Mutations in a minibinder against a core-binding domain protein

The target was a core-binding (CB) domain-containing protein from Bacillales.

Target sequence: MKQKEEFISWLNNHTKLSPSTSEKYAGAINTISKELKSYNLIDSSLYYFEDPVIIETYKLKYLSIEEFKVKDSRGNRMYSNALKRYKEYLESK

Starting binder sequence: NALEIFLEFAKEYAEGPTAELDEKNGIFRLRMAVKGKWYGFEFTYKERLLSARDIDGKFLKEVVVPSKNVVTIAAHAFAVAVRLRRQ

Predicted complex (target, then binder):
Amino acid sequence: MKQKEEFISWLNNHTKLSPSTSEKYAGAINTISKELKSYNLIDSSLYYFEDPVIIETYKLKYLSIEEFKVKDSRGNRMYSNALKRYKEYLESK
Amino acid sequence: NALEIFLEFAKEYAEGPTAELDEKNGIFRLRMAVKGKWYGFEFTYKERLLSARDIDGKFLKEVVVPSKNVVTIAAHAFAVAVRLRRQ
Repeated sequence: MKQKEEFISWLNNHTKLSPSTSEKYAGAINTISKELKSYNLIDSSLYYFEDPVIIETYKLKYLSIEEFKVKDSRGNRMYSNALKRYKEYLESK
Repeated sequence: NALEIFLEFAKEYAEGPTAELDEKNGIFRLRMAVKGKWYGFEFTYKERLLSARDIDGKFLKEVVVPSKNVVTIAAHAFAVAVRLRRQ
């Protein structure tokens, strides 16, 4: 997906994240999208949104669900950090 | 419901947000204060179009929302409200 590839490139060029971590963050957005879709909270992928405010609303919604809040905590905030970075990427465009 | 979702989002960005649903007319009205300034918007969603008007009914903006998912519609309404208050 073109948006995912652009996000990885932005992470590699504008953060100190390793390429491996950048790939994990971009993959996490897809994981979150699938999880939100399984709860009928989204129709497809967060990558189709281009408005950082919408990404922030979905971050709040995702973390309001106990299962995902716990998963994020156990994963050293990987999912919330990925959403934060994706919002920042969208803000930079 | 979309009303409750909007209020959840608005509390992070604004002071004293309120929302009400006019079921007869398919309108929800949103009010919030940012830096002491009050904003009011009316939203309707019909046939994939989210239309925003001011509290007097003046057309402000319309966006395509190709989803009937209430969370998605609420997120778009909130984003429109945030953008309009910057004007």

All structures and binding effects described here were computed, not measured.

When the binder took on F9W, A75Y and F78A, its predicted engagement with the target was severely impaired relative to the starting design, which remained the reference. F9 in the binder's first helix had rested on target T57 and L60; in its second helix, F78 had met V53 and T57, and A75 had grazed I54 and T57. The variant could not be placed reliably, perhaps because the enlarged side chains crowded the interface.

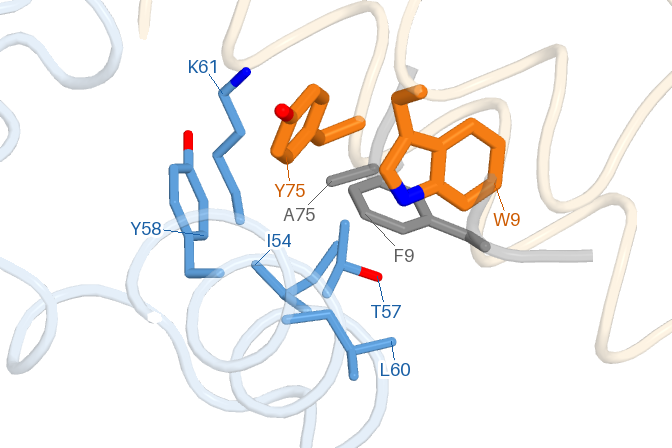
Binder A75Y and F9W near target I54, T57 and L60, with old side chains gray, new ones orange and target residues blue. The close-ups each come from a single predicted structure, whose polar contacts are dashed; the text follows the consensus of the predictions, so the two can differ.

F9M, E12F and Y13H, set against the reference, gave a tie in predicted binding. In the binder's first helix, M9 kept target T57 but lost L60, F12 covered L60 and K61, and H13 traded contact with E56 for a hydrogen bond to T57. Binder F78 left the target, so gains and losses may have cancelled. The mutations were not kept.

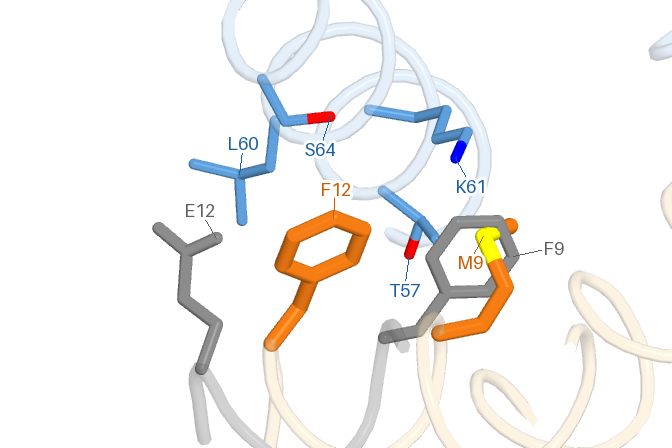
E12F and F9M near target T57, L60 and K61, with the old binder laid onto the new pose.

As a result of F9L and H76W, much predicted affinity was lost. Binder H76, in the second helix, had lain against target F49 and I54, where tryptophan may have been too bulky. With no dependable model of the complex, its effect could not be separated from that of shrinking F9.

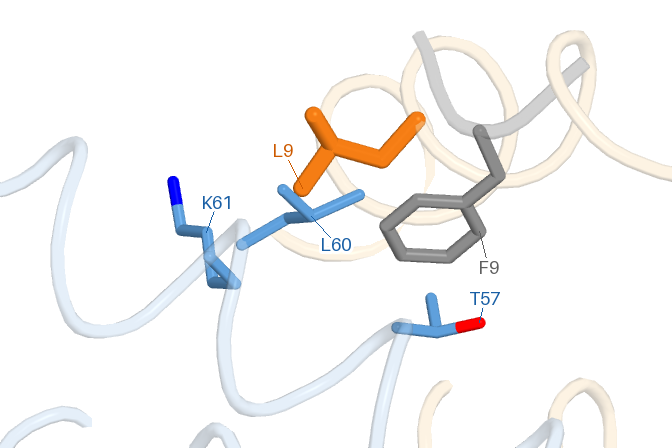
F9L near target T57, L60 and K61.

With I5F, E12H and T72V, the binder's modelled engagement was greatly enhanced, and this design became the reference. In the second helix, V72 gave up threonine's hydrogen bond to target Y58 but stayed against F49, a nonpolar neighbor plausibly suited to valine. The new F5 only brushed target Y39, and H12 let go of L60, while binder F9 gained K61 and Y13 hydrogen-bonded to the T57 backbone. No single mutation could be credited.

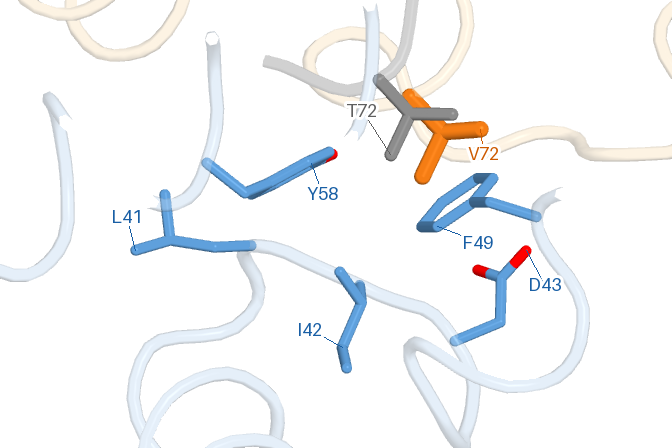
T72V among target L41, I42, F49 and Y58.

F9M and F78L versus the reference gave a large predicted advantage to the variant, which became the new reference. Binder M9 retained target T57 and K61 but released Y58, while L78 left V53 and only skimmed T57. Binder F5 now lay against Y58 and K61, and H12 reached L60. Replacing two rigid rings may have let the first helix settle more favorably.

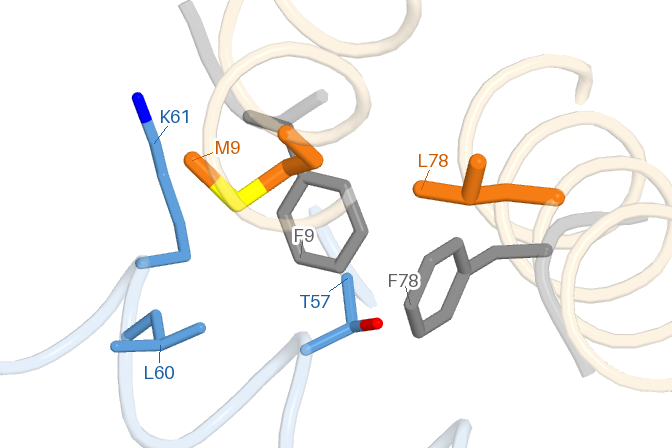
F9M and F78L near target T57, L60 and K61, with the old binder laid onto the new pose.

R48G and V71Y led to a loss of predicted affinity. Binder loop position 48 stayed clear of the target, and tyrosine at 71, in the second helix, met target L41 as valine had. Binder V72 lost I42 and M9 gained L60, small shifts that did not clearly explain the decline.

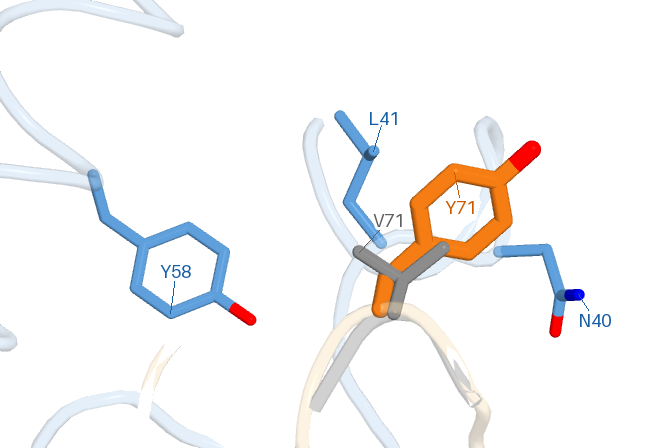
V71Y beside target N40, L41 and Y58.

Once the binder carried V71P and A79L, its expected engagement was impaired. P71 still met target L41, and L79, in the second helix, added D51 to alanine's contacts with V53 and I54. However, binder N69 lost its hydrogen bonds to the N40 backbone and D43, and Y13 lost its bond to the T57 backbone. Proline's rigidity or leucine's bulk may have shifted the fit.

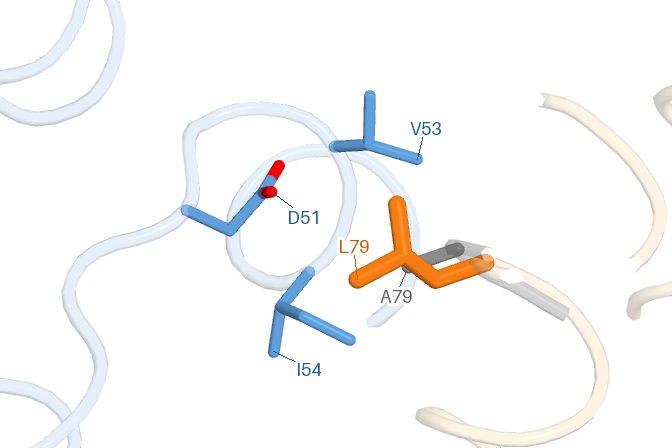
A79L beside target D51, V53 and I54.

N69P and V72A against the reference left a large predicted advantage with the reference. Proline in the binder's loop touched target I42 and D43 but could not donate asparagine's hydrogen bonds, and binder S67 also lost its bond to D43. A72 was apparently too short to cover I42 and F49 as valine had. Polar anchoring and nonpolar packing thus weakened together.

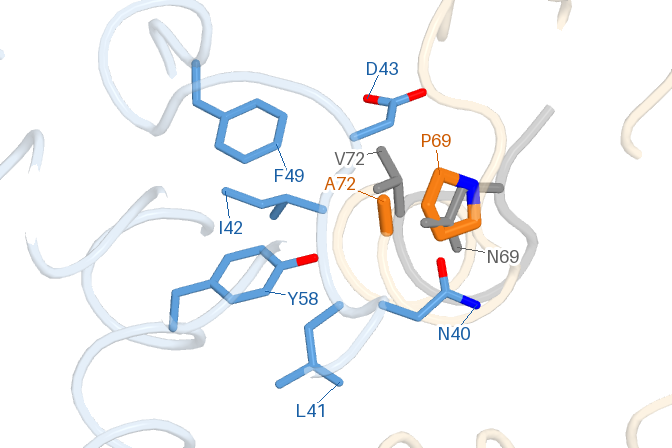
N69P and V72A near target N40, I42, D43 and F49.

Following A75R and A79V, computed affinity fell steeply. These second-helix alanines of the binder had sat against the target, A75 at Y58 and A79 at V53 and I54. No trustworthy arrangement emerged for the variant, suggesting too little room for a long charged side chain, a branched one, or both.

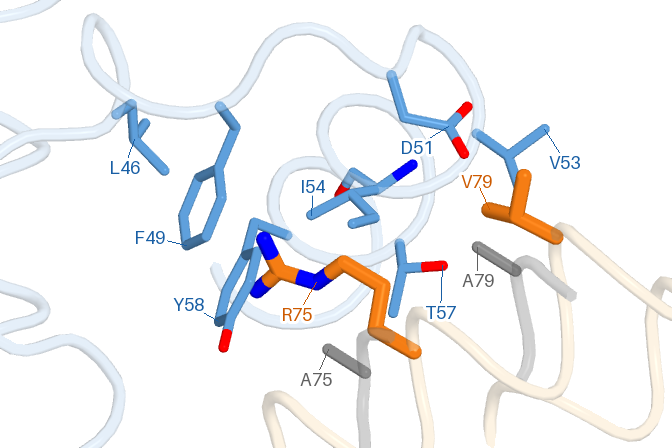
A75R and A79V near target V53, I54 and Y58, with the variant laid onto the earlier design's pose.

When V72S and A79Y entered the binder, predicted engagement was badly impaired. Small, polar S72 lost target I42 and barely reached F49. Y79 contacted D51, V53 and I54, but its ring may have held the helix away from the target. Again, wider contact at position 79 accompanied a poorer design.

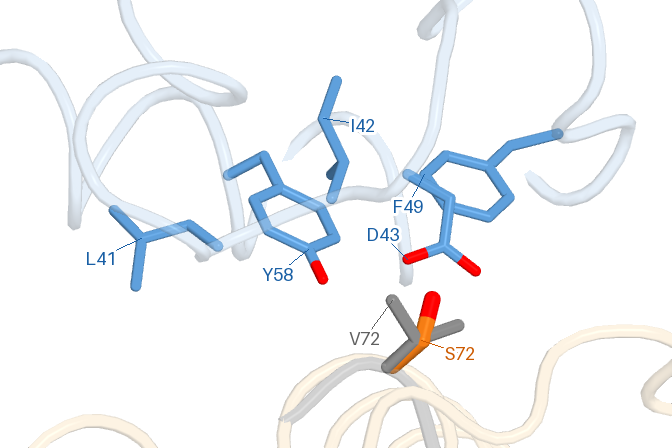
V72S near target L41, I42, F49 and Y58.

N1S and H12F versus the reference ended level in modelled binding and were not adopted. The binder's first residue stayed away from the target, and F12 rested on target L60 just as histidine had. Either ring seemed adequate for this leucine.

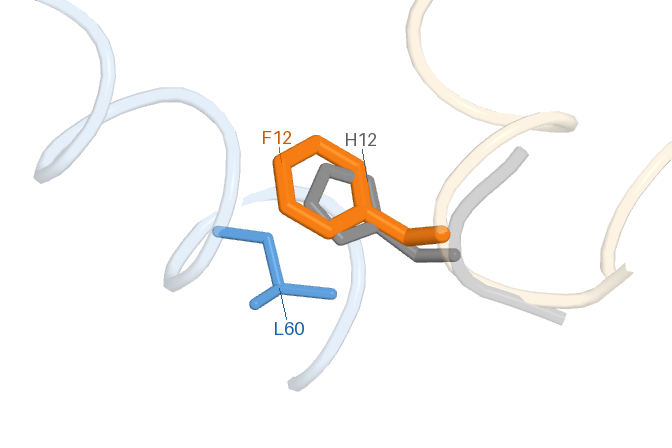
H12F beside target L60.

As a result of A33K, Y45H and V71Y, predicted affinity was neither gained nor lost, and the reference stood. Binder strand positions 33 and 45 lay outside the interface. Y71 maintained contact with target L41, although binder H76 lost F49. Tyrosine at 71 could therefore be tolerated.

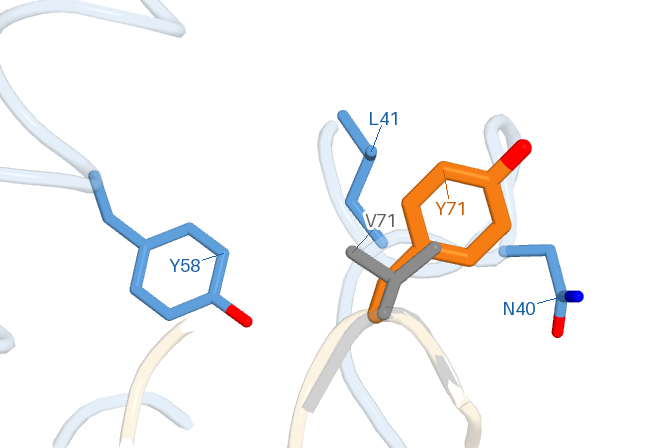
V71Y next to target N40, L41 and Y58.

With F5Y and E8R in the binder's first helix, expected engagement was sharply impaired. F5 had spanned target L41, Y58 and K61, whereas Y5 kept only K61, perhaps because its hydroxyl suited that largely nonpolar site poorly. R8 lost glutamate's salt bridge to K61 and hydrogen bond to S64, and brought a like charge near the lysine. Binder Y13 also lost its bonds to T57.

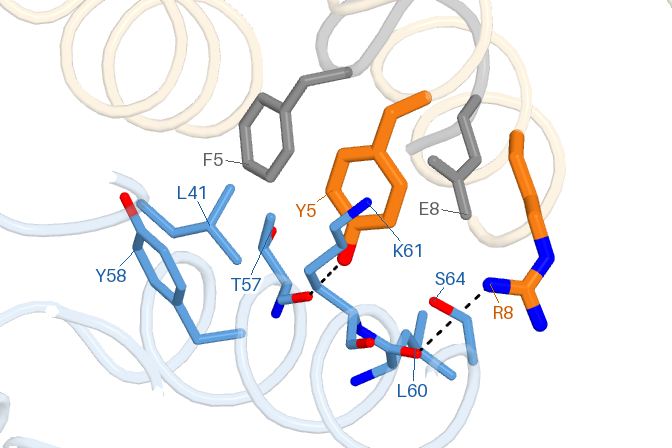
F5Y and E8R near target L41, Y58, K61 and S64.

Comparing E8A and A79G with the reference, the predicted advantage went to the reference. Binder A8 could form neither polar link to target K61 and S64. G79 lost I54 and only grazed V53 and D51. Removing alanine's methyl group probably cost some packing and may have loosened the helix.

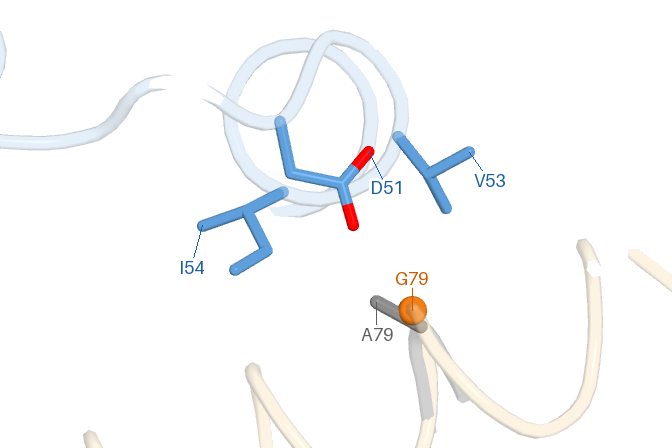
A79G near target D51, V53 and I54.

E8D and L78I brought no real change in computed affinity and were set aside. Binder I78 skimmed target T57 as leucine had. The shorter D8 kept the negative charge but no steady link to K61 or S64, while binder M9 gained L60. The direct salt bridge thus appeared dispensable here.

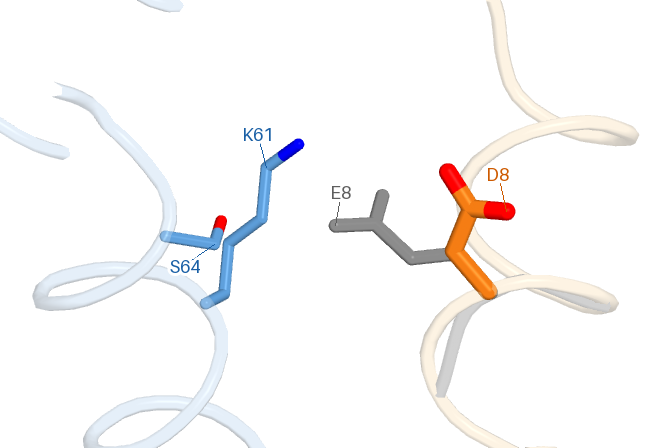
E8D near target K61 and S64.

When the binder took on A10S, L21I and W38E, its predicted engagement was preserved, and the reference was unchanged. Position 10 in the first helix and strand positions 21 and 38 had no lasting contact with the target before or after, which probably explained the tolerance.

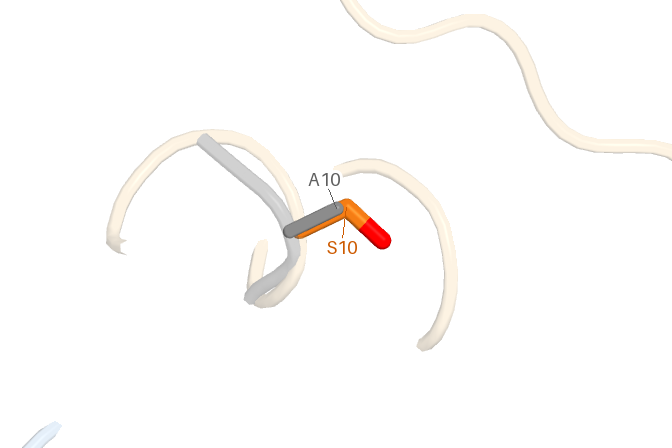
A10S, with no target residue close enough to be drawn.

H76Y and R83K versus the reference produced a predicted tie and were not carried forward. In the binder's second helix, Y76 lay against target F49 and I54 as histidine had, while K83 kept the salt bridge to D51 and also touched V53. Both preserved the relevant chemistry, a flat ring and a positive charge.

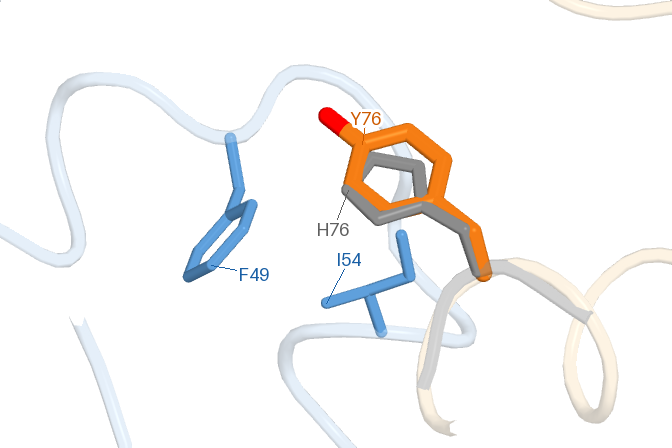
H76Y against target F49 and I54.

Through A33K, S51T and V71Y, modelled affinity was neither gained nor lost, leaving the reference in place. The binder's strand mutations made no target contact. Y71 again met target L41 and binder V72 lost I42, as in the design with R48G, hinting that the glycine had contributed to that earlier decline.

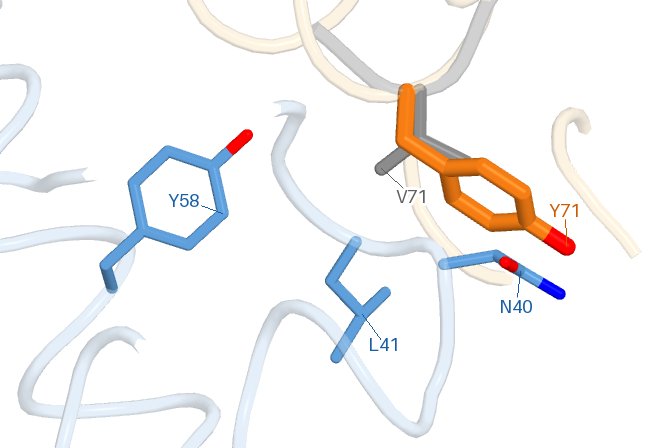
V71Y near target N40, L41 and Y58.

With M9G, H12S and L78Y, the binder's predicted engagement was strongly impaired. G9 lost target K61 and scarcely reached T57, and S12 only brushed L60. Y78 gained V53, but binder Y13 lost its hydrogen bonds to T57, and N69 its bond to D43. Stripping side chains from the first helix probably removed more support than the tyrosine supplied.

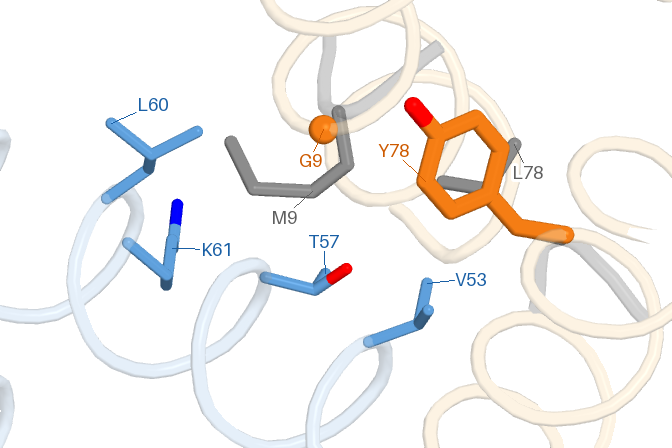
M9G and L78Y near target V53, T57, L60 and K61.

The best design overall carried I5F, F9M, E12H, T72V and F78L. It was predicted to bind far better than the starting design, through a confidently modelled interface.

Final binder sequence: NALEFFLEMAKHYAEGPTAELDEKNGIFRLRMAVKGKWYGFEFTYKERLLSARDIDGKFLKEVVVPSKNVVVIAAHALAVAVRLRRQ

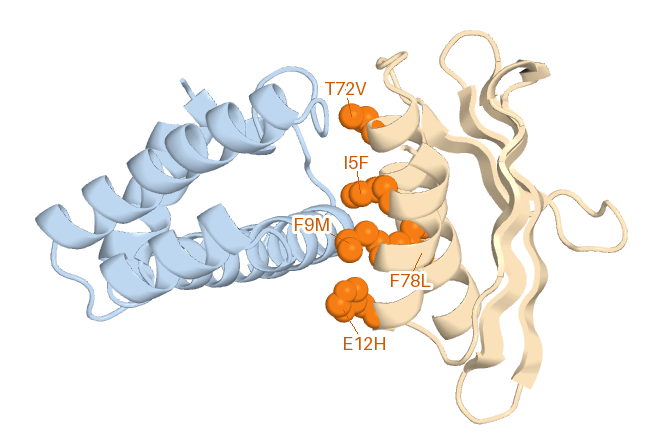
The final complex, with the target pale blue, the binder pale orange and side chains that differ from the start as orange spheres.

The predictions favored a binder that covered the target's nonpolar surface with two helices and secured the edges with polar groups. In the first helix, this meant phenylalanine at 5 against target L41, Y58 and K61, methionine at 9 against T57 and K61, a ring at 12 over L60, and Y13 hydrogen-bonded to T57 and the V53 backbone. Position 8 suited an acidic residue near K61, even without a steady salt bridge. In the binder's loop, S67 and N69 supplied hydrogen bonds to target D43, with N69 also reaching the N40 backbone.

In the second helix, the predictions favored valine at 72 against target I42 and F49, alanines at 75 and 79 against Y58, V53 and I54, histidine or tyrosine at 76 over F49 and I54, and a positive charge at 83 for D51. Binder V82 also met V53, while 71 accepted valine or tyrosine and 78 leucine or isoleucine. They disfavored enlarging 75 or 79, glycine at 9 or 79, shrinking 72, proline at 69 or 71, and a positive charge at 8, although each of these was tested only alongside other mutations.